The target is a DUF192 domain-containing protein from Candidatus Nanopusillus sp.: MKKIVYWKGLNAIFGLMFKIPKENTLYVLDIGKRKKANIHTFFCLKNLDIFLLDEKLNIVEFYKNVKPFRIIFPKKEFRYIVEGVSVSFEDIEYIRNNFKI

The starting binder is a nanobody: QVQLQESGGGSVQAGGSLRLSCVASGSIPGRTPMDWYRQAPGKQRELVAGIYSADIFAYGDFVKGRFTISRDNAKNTVYLQMDSLKPEDTAVYYCAAIIVRGRTLVQTYWGHGTQVTVSS

Predicted complex (target, then binder):
């Protein structure tokens, strides 16, 4: 069972920058509002799976095994970033069913 | 205001070499992360190489050791040495300066690009 860590404010702004992500942990970054923005992994310490979700926790885009020091150019707006060392579609369903945001 | 100017592009036969330069002007710190990107017609731009410190580099998977990024901070210049060029390397090459403040707070300053054409 994976742990869910929910971040908003400054914690969501920096996410896993300068942090070693814990295994079996899902990191949910609430960016406050739905927007289109580029995402980067500068100063992230591990390869990350990154899922972009709308306000209803539907997946709008996802990126697997993103190396550090990369820029992602999403095509759609999103509200949440769910990331970690290993994030699956089943993990997103778990969040949707068990985590009220 | 940051301005980036690429040079060194041109036409070359497969197997040849080119050296691209990117000169930065304006208010840019000498350790600012710098990338080279490329874009062929009808394709999305893709990372070629990046230099983020004296010891931190990134290369696109397609590079496979053929290209080398380097930096001369005294001249505010980043170089891309391109060896063993293939026709697939034909693209416009862009220099970019990367300013990061948070995971979705990234500012990219782009150069105008330089054309690289590799013929068989």
């Amino acid at each position: 069972m994976k742990k869910i860590v929910y971040w908003k404010g400054l914690n969501a702004i920096f996410g896993l920058m300068f942090k070693i992500p814990k295994e079996n942990t899902l990191y949910v970054l609430d960016i406050g509002k739905r927007k289109k923005a580029n995402i980067h992994t500068f100063f992230c310490l591990k390869n990350l799976d990154i899922f972009l979700l709308d306000e209803k926790l539907n997946i709008v885009e996802f990126y697997k095994n993103v190396k550090p020091f990369r820029i992602i150019f999403p095509k759609k707006e999103f509200r949440y970033i769910v990331e970690g060392v290993s994030v699956s579609f089943e993990d997103i369903e778990y969040i949707r069913n068990n985590f009220k945001i | 205001q940051v301005q980036l100017q690429e040079s060194g592009g041109g036409s070359v036969q497969a197997g040849g070499s080119l050296r691209l330069s990117c000169v930065a002007s304006g208010s840019i710190p000498g350790r600012t992360p710098m990338d080279w990107y490329r874009q062929a017609p009808g394709k999305q731009r893709e990372l070629v190489a990046g230099i983020y410190s004296a010891d931190i580099f990134a290369y696109g998977d397609f590079v496979k050791g053929r290209f080398t990024i380097s930096r001369d901070n005294a001249k505010n210049t980043v170089y891309l040495q391109m060896d063993s060029l293939k026709p697939e390397d034909t693209a416009v090459y862009y220099c970019a300066a990367i300013i990061v403040r948070g995971r979705t707070l990234v500012q990219t300053y782009w150069g105008h690009g330089t054309q690289v054409t590799v013929s068989s």

Both chains are numbered sequentially, without antibody numbering. The site centres on the target's loop around His40 and Phe42. The binder's CDR3 lies along it and reaches Ile13 and Phe14, CDR1 meets Phe42, and CDR2 meets Phe42 and Phe69. All structures and outcomes here are predicted by a model, and none is measured. Mutated residues always belong to the binder, and the partners they touch to the target.

Problem 1. In CDR3, Thr104 touches the target's Ala37 and Phe78. What does T104F do?

Solution. It is predicted to improve binding greatly and is carried forward. Phe104 keeps those partners and adds Ile13, Ile31, Ile39 and Ile81. The ring probably fills a hydrophobic pocket too large for threonine.

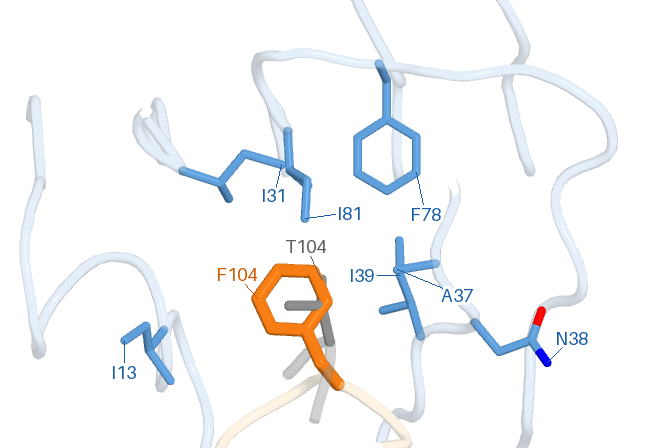
T104F among the target's Ile13, Ile31, Ile39, Phe78 and Ile81, with the old side chain gray, the new one orange and target residues blue. The close-ups each come from a single predicted structure, whose polar contacts are dashed; the text goes by what most predictions agree on, which may be fewer bonds.

Problem 2. Arg103 in CDR3 hydrogen-bonds to the backbone of Ile13 and His40, rests against Phe14, Met17 and Cys44, and forms a salt bridge with Glu83. How does R103F fare?

Solution. It badly underperforms in silico, and the model cannot place it reliably. A rigid, uncharged ring presumably cannot replace arginine's reach and polar bonds.

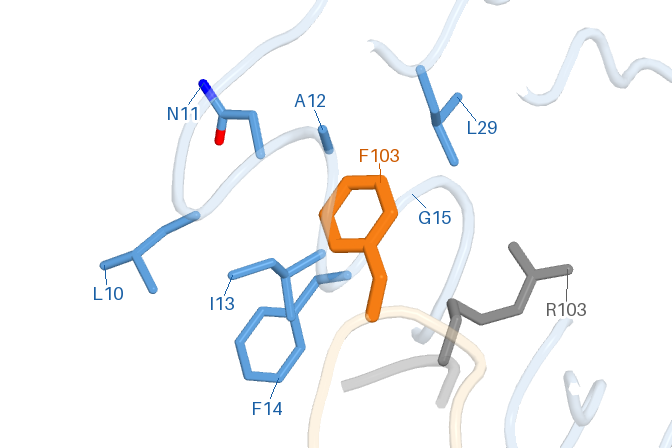
R103F, laid onto the earlier pose, near the target's Ile13, Phe14 and Leu29.

Problem 3. Ile56 in CDR2 touches Phe43 and Phe69, while Ile99 in CDR3 has no consistent partner. What follows from I56T+I99L?

Solution. The pair outperforms the best design so far in silico, and both mutations stay. Thr56 touches the same rings and Leu99 still has no regular partner, so the contacts neither explain the gain nor assign credit.

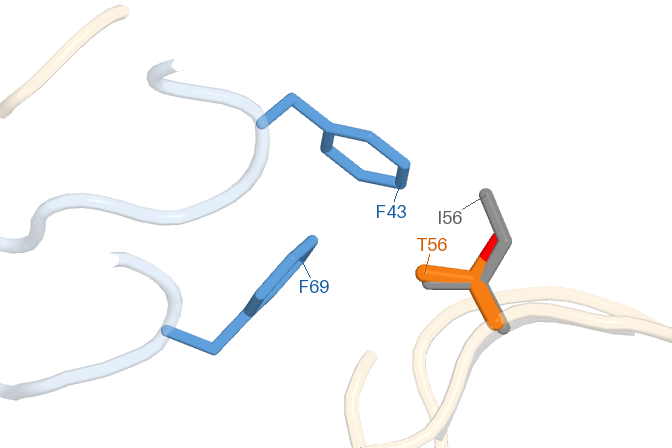
I56T beside the target's Phe43 and Phe69.

Problem 4. In CDR3, Gly102 hydrogen-bonds to His40 through its backbone. Leu105 pairs backbones with Asn38 and touches it, Ile39, His40 and Ile71. What about G102A+L105Q?

Solution. Together they are predicted to impair binding severely. Ala102 keeps its bond and meets Ile13, but Gln105 only grazes Asn38 and His40, and the binder's CDR2 loses contacts. Crowding at 102 or polarity at 105 could be responsible.

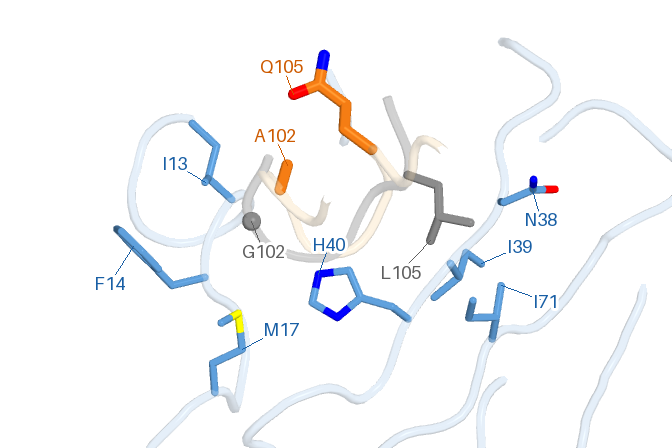
G102A+L105Q with the target's Ile13, Asn38, His40 and Ile71.

Problem 5. Tyr52 in CDR2 lies against Phe42, Phe43 and Phe69, and Leu105 still sits along Asn38, Ile39, His40 and Ile71. How does Y52T+L105V compare?

Solution. This variant underperforms in silico and is dropped. Thr52 loses Phe42, which the binder's Asp35 now touches, while Val105 loses Ile39 but keeps the backbone pairing. This round alone cannot separate the mutations.

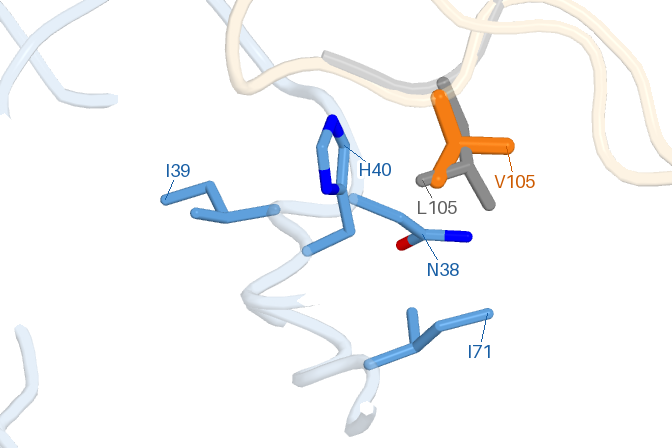
L105V beside the target's Asn38, Ile39, His40 and Ile71.

Problem 6. Leu105 retains its backbone bond to Asn38 and its neighbours Ile39, His40 and Ile71. What is the effect of L105F?

Solution. Predicted binding is greatly impaired, and no dependable binding mode emerges. The ring may be too bulky to let the backbones pair.

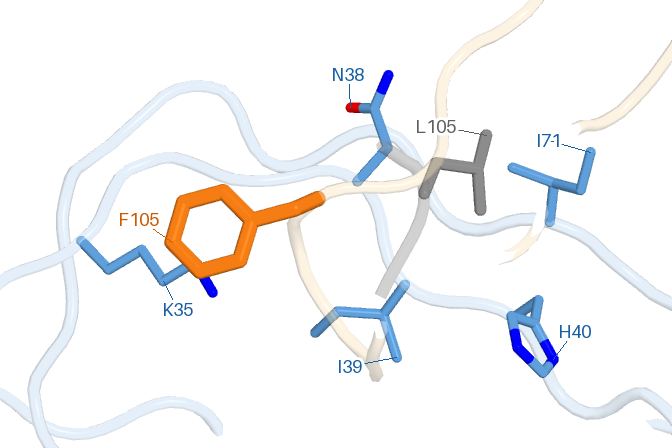
L105F, laid onto the earlier pose, near the target's Lys35, Asn38, His40 and Ile71.

Problem 7. Gly102 meets His40 through its backbone alone. What happens with G102L?

Solution. The variant falls far behind in silico, with its position on the target uncertain. As in the alanine variant, the loop may lack room for a side chain or need glycine's flexibility.

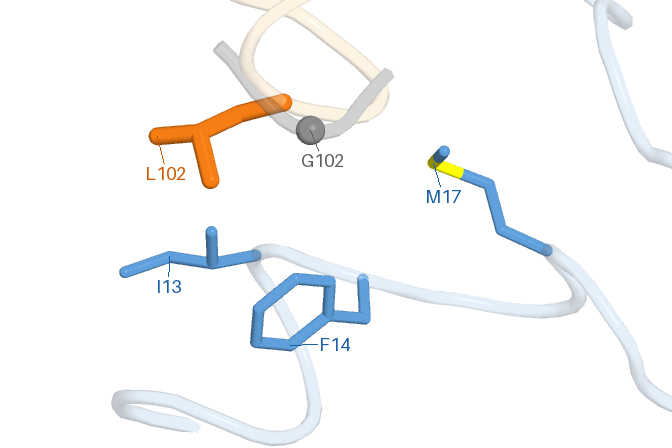
G102L near the target's Ile13, Phe14 and Met17.

Problem 8. Leu105 again contacts Asn38, Ile39, His40 and Ile71. What does L105V do by itself?

Solution. It is predicted to improve binding and joins the best design so far. Val105 gives up Ile39 but keeps the rest, including the backbone bond. Beta-branched valine favors an extended backbone, which may steady that pairing. The loss in round 5 now points to Y52T.

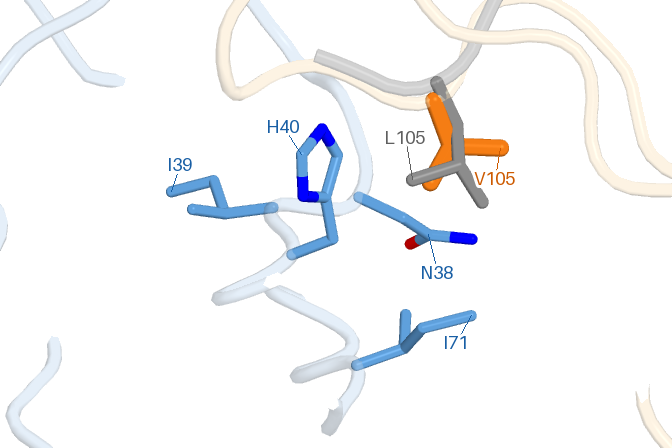
L105V with the target's Asn38, Ile39, His40 and Ile71.

Problem 9. Tyr52 touches Phe42, Phe43 and Phe69, and Thr56 shares Phe43 and Phe69. How does Y52W+T56E perform?

Solution. It underperforms by a wide margin in silico. Both Trp52 and the binder's Val100 lose Phe42, and Glu56 only brushes its partners. An oversized ring, a charge beside an aromatic patch, or both may be to blame.

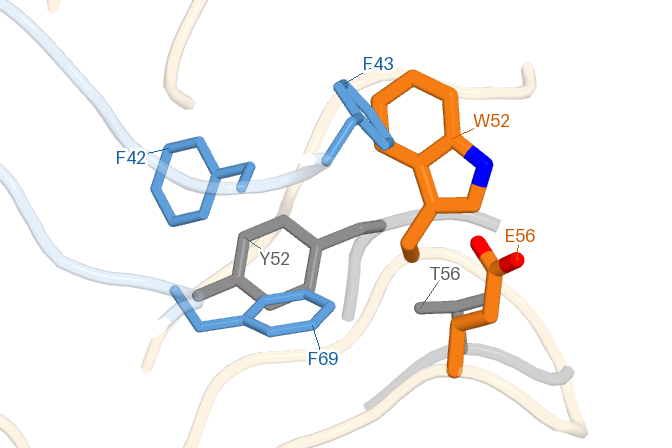
Y52W+T56E against the target's Phe42, Phe43 and Phe69.

Problem 10. Val105 pairs backbones with Asn38 and touches it, His40 and Ile71. What comes of V105T?

Solution. The swap is predicted to impair binding sharply. Thr105 holds Asn38 but loses His40 and Ile71. Since the shapes are similar, trading a methyl for a hydroxyl probably spoils a nonpolar contact.

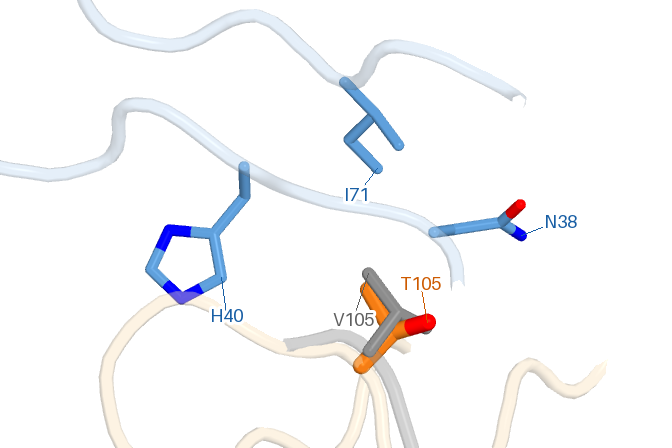
V105T near the target's Asn38, His40 and Ile71.

Problem 11. In CDR2, Ser53 just grazes Phe43 and Ala58 rests against Phe69. How does S53G+A58V fare?

Solution. It underperforms the best design so far in silico. Both positions keep their partners, so the contacts offer no explanation and single out neither mutation.

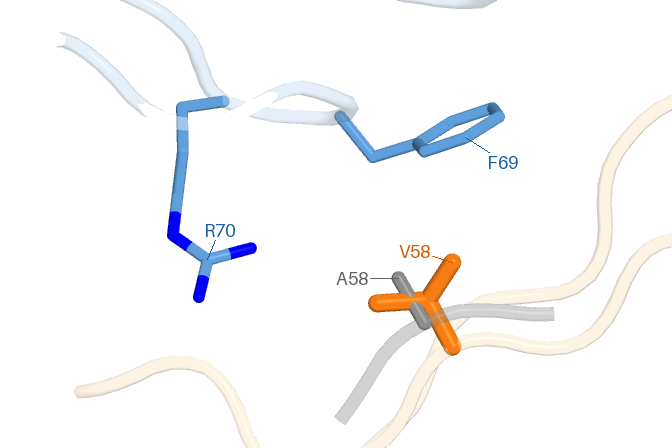
A58V beside the target's Phe69 and Arg70.

Problem 12. Pro33 in CDR1 sits against Phe42. What does P33I change?

Solution. A large loss in binding is predicted. Ile33 adds Phe43, but the binder's Tyr52 leaves Phe42 and Phe69 for Phe18, and its Leu47 moves from Arg70 to Phe69. Compact, rigid proline may keep this face aligned.

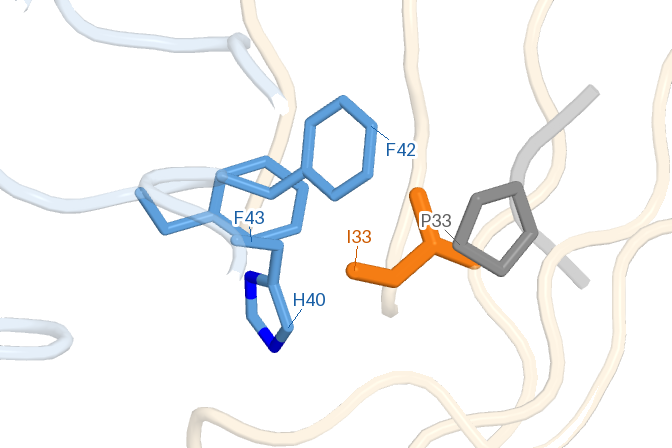
P33I near the target's His40, Phe42 and Phe43.

Problem 13. Val105 holds its backbone bond to Asn38 and its contacts with His40 and Ile71. What is the result of V105N?

Solution. In silico, it underperforms heavily. Asn105 loses the bond and only skims Asn38, while the binder's CDR2 sheds contacts. Asparagine is polar and less suited to an extended backbone, and both traits could matter.

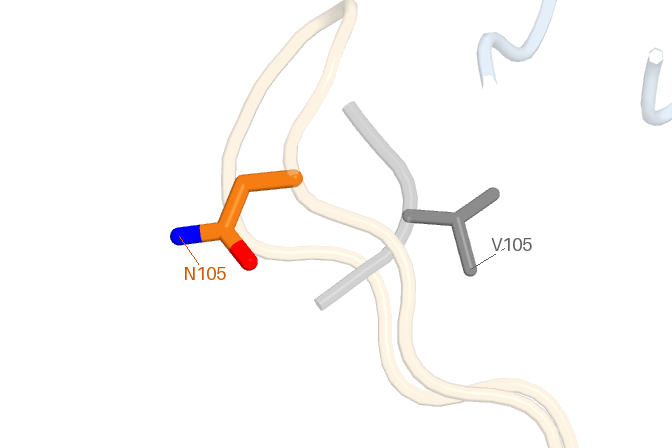
V105N, with the old binder laid onto the new pose and no target residue close enough to draw.

Problem 14. In CDR3, Val100 touches His40 and Phe42, while Arg103 bonds to Ile13, His40 and Glu83 and touches Phe14, Met17 and Cys44. What about V100I+R103N?

Solution. The combination is predicted to impair binding. Ile100 keeps its partners. Asn103 retains the backbone pairing but loses Met17, Cys44 and the salt bridge, making it the likelier cause, though it is not tested alone.

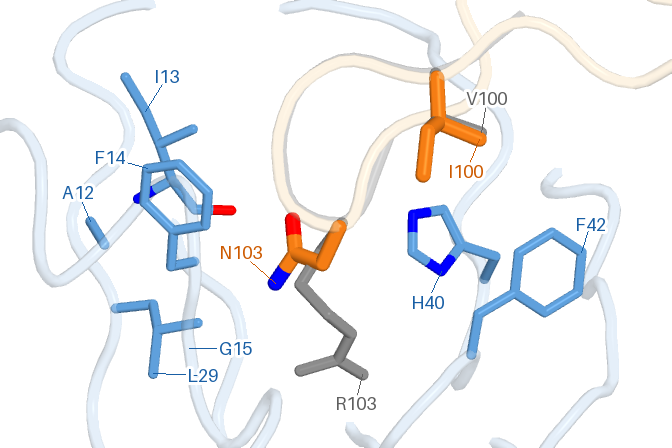
V100I+R103N with the target's Ile13, Phe14, His40 and Phe42.

Problem 15. Tyr52 spans Phe42, Phe43 and Phe69. How does Y52R compare?

Solution. It is predicted to impair binding substantially. Arg52 gains a hydrogen bond to the backbone of Phe69 but loses Phe43, and the binder's Ala58 loses Phe69. A flexible, charged chain seems a poor match for these rings.

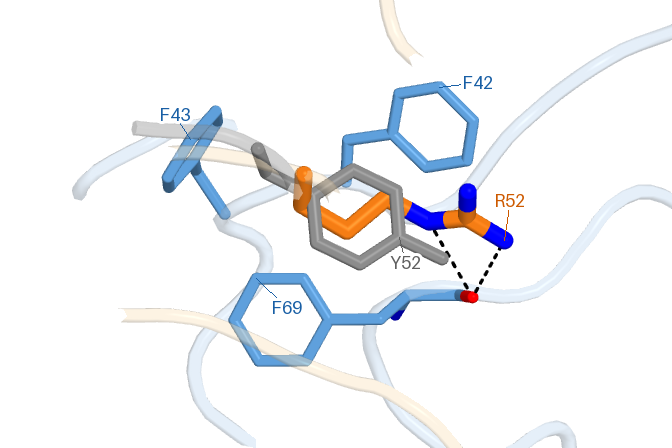
Y52R among the target's Phe42, Phe43 and Phe69.

Problem 16. Tyr52 still lies against Phe42, Phe43 and Phe69. What does Y52M do?

Solution. The methionine variant greatly underperforms in silico. Met52 misses Phe42, and the binder's Thr56 loses Phe43 and Phe69. Hydrophobicity alone appears insufficient, as no replacement tried spans the patch the way tyrosine does.

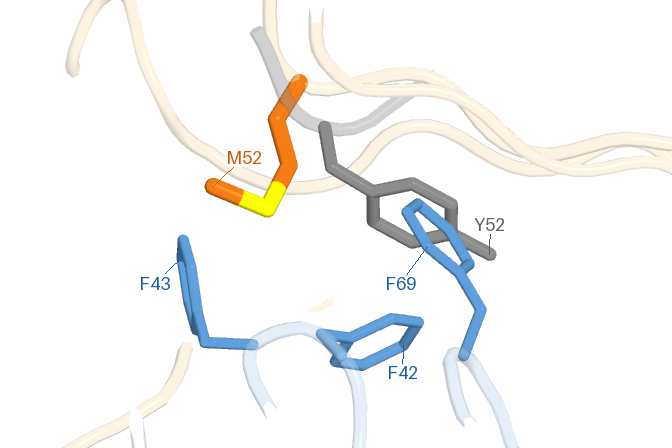
Y52M among the target's Phe42, Phe43 and Phe69.

The best design overall comes from round 8 and carries I56T+I99L+T104F+L105V. It far outperforms the start in silico, with a confidently modelled interface: QVQLQESGGGSVQAGGSLRLSCVASGSIPGRTPMDWYRQAPGKQRELVAGIYSADTFAYGDFVKGRFTISRDNAKNTVYLQMDSLKPEDTAVYYCAAILVRGRFVVQTYWGHGTQVTVSS

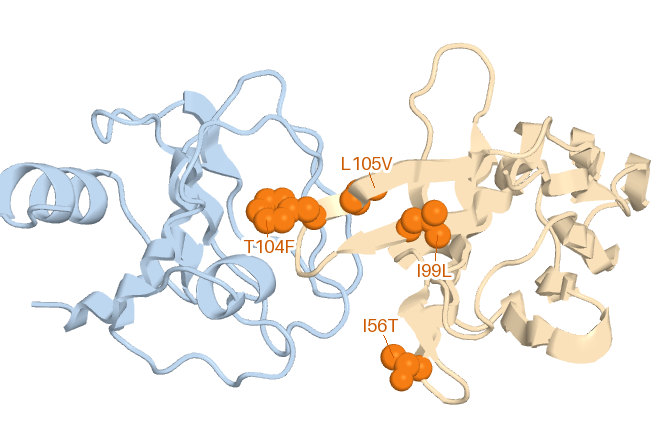
The final complex, with the target pale blue, the binder pale orange and the side chains that differ from the start as orange spheres.

For this target, the predictions favor a CDR3 with a large hydrophobic ring at 104, filling the pocket lined by the target's Ile31, Ile39, Phe78 and Ile81. Around it they favor glycine at 102, arginine at 103 to reach the target's Glu83, and small, nonpolar valine at 105 to pair with its Asn38. The target's Phe42, Phe43 and Phe69 are best met by the binder's Pro33 and Tyr52, alongside Thr56, Ala58, Ile98 and Val100. The binder's framework also contributes, with Leu47 against the target's Arg70 and Asp61 bridging to its Lys67.

The predictions argue against adding a side chain at binder position 102, putting a polar or aromatic one at 105, or replacing Pro33, Tyr52 or Arg103 with the residues tried here.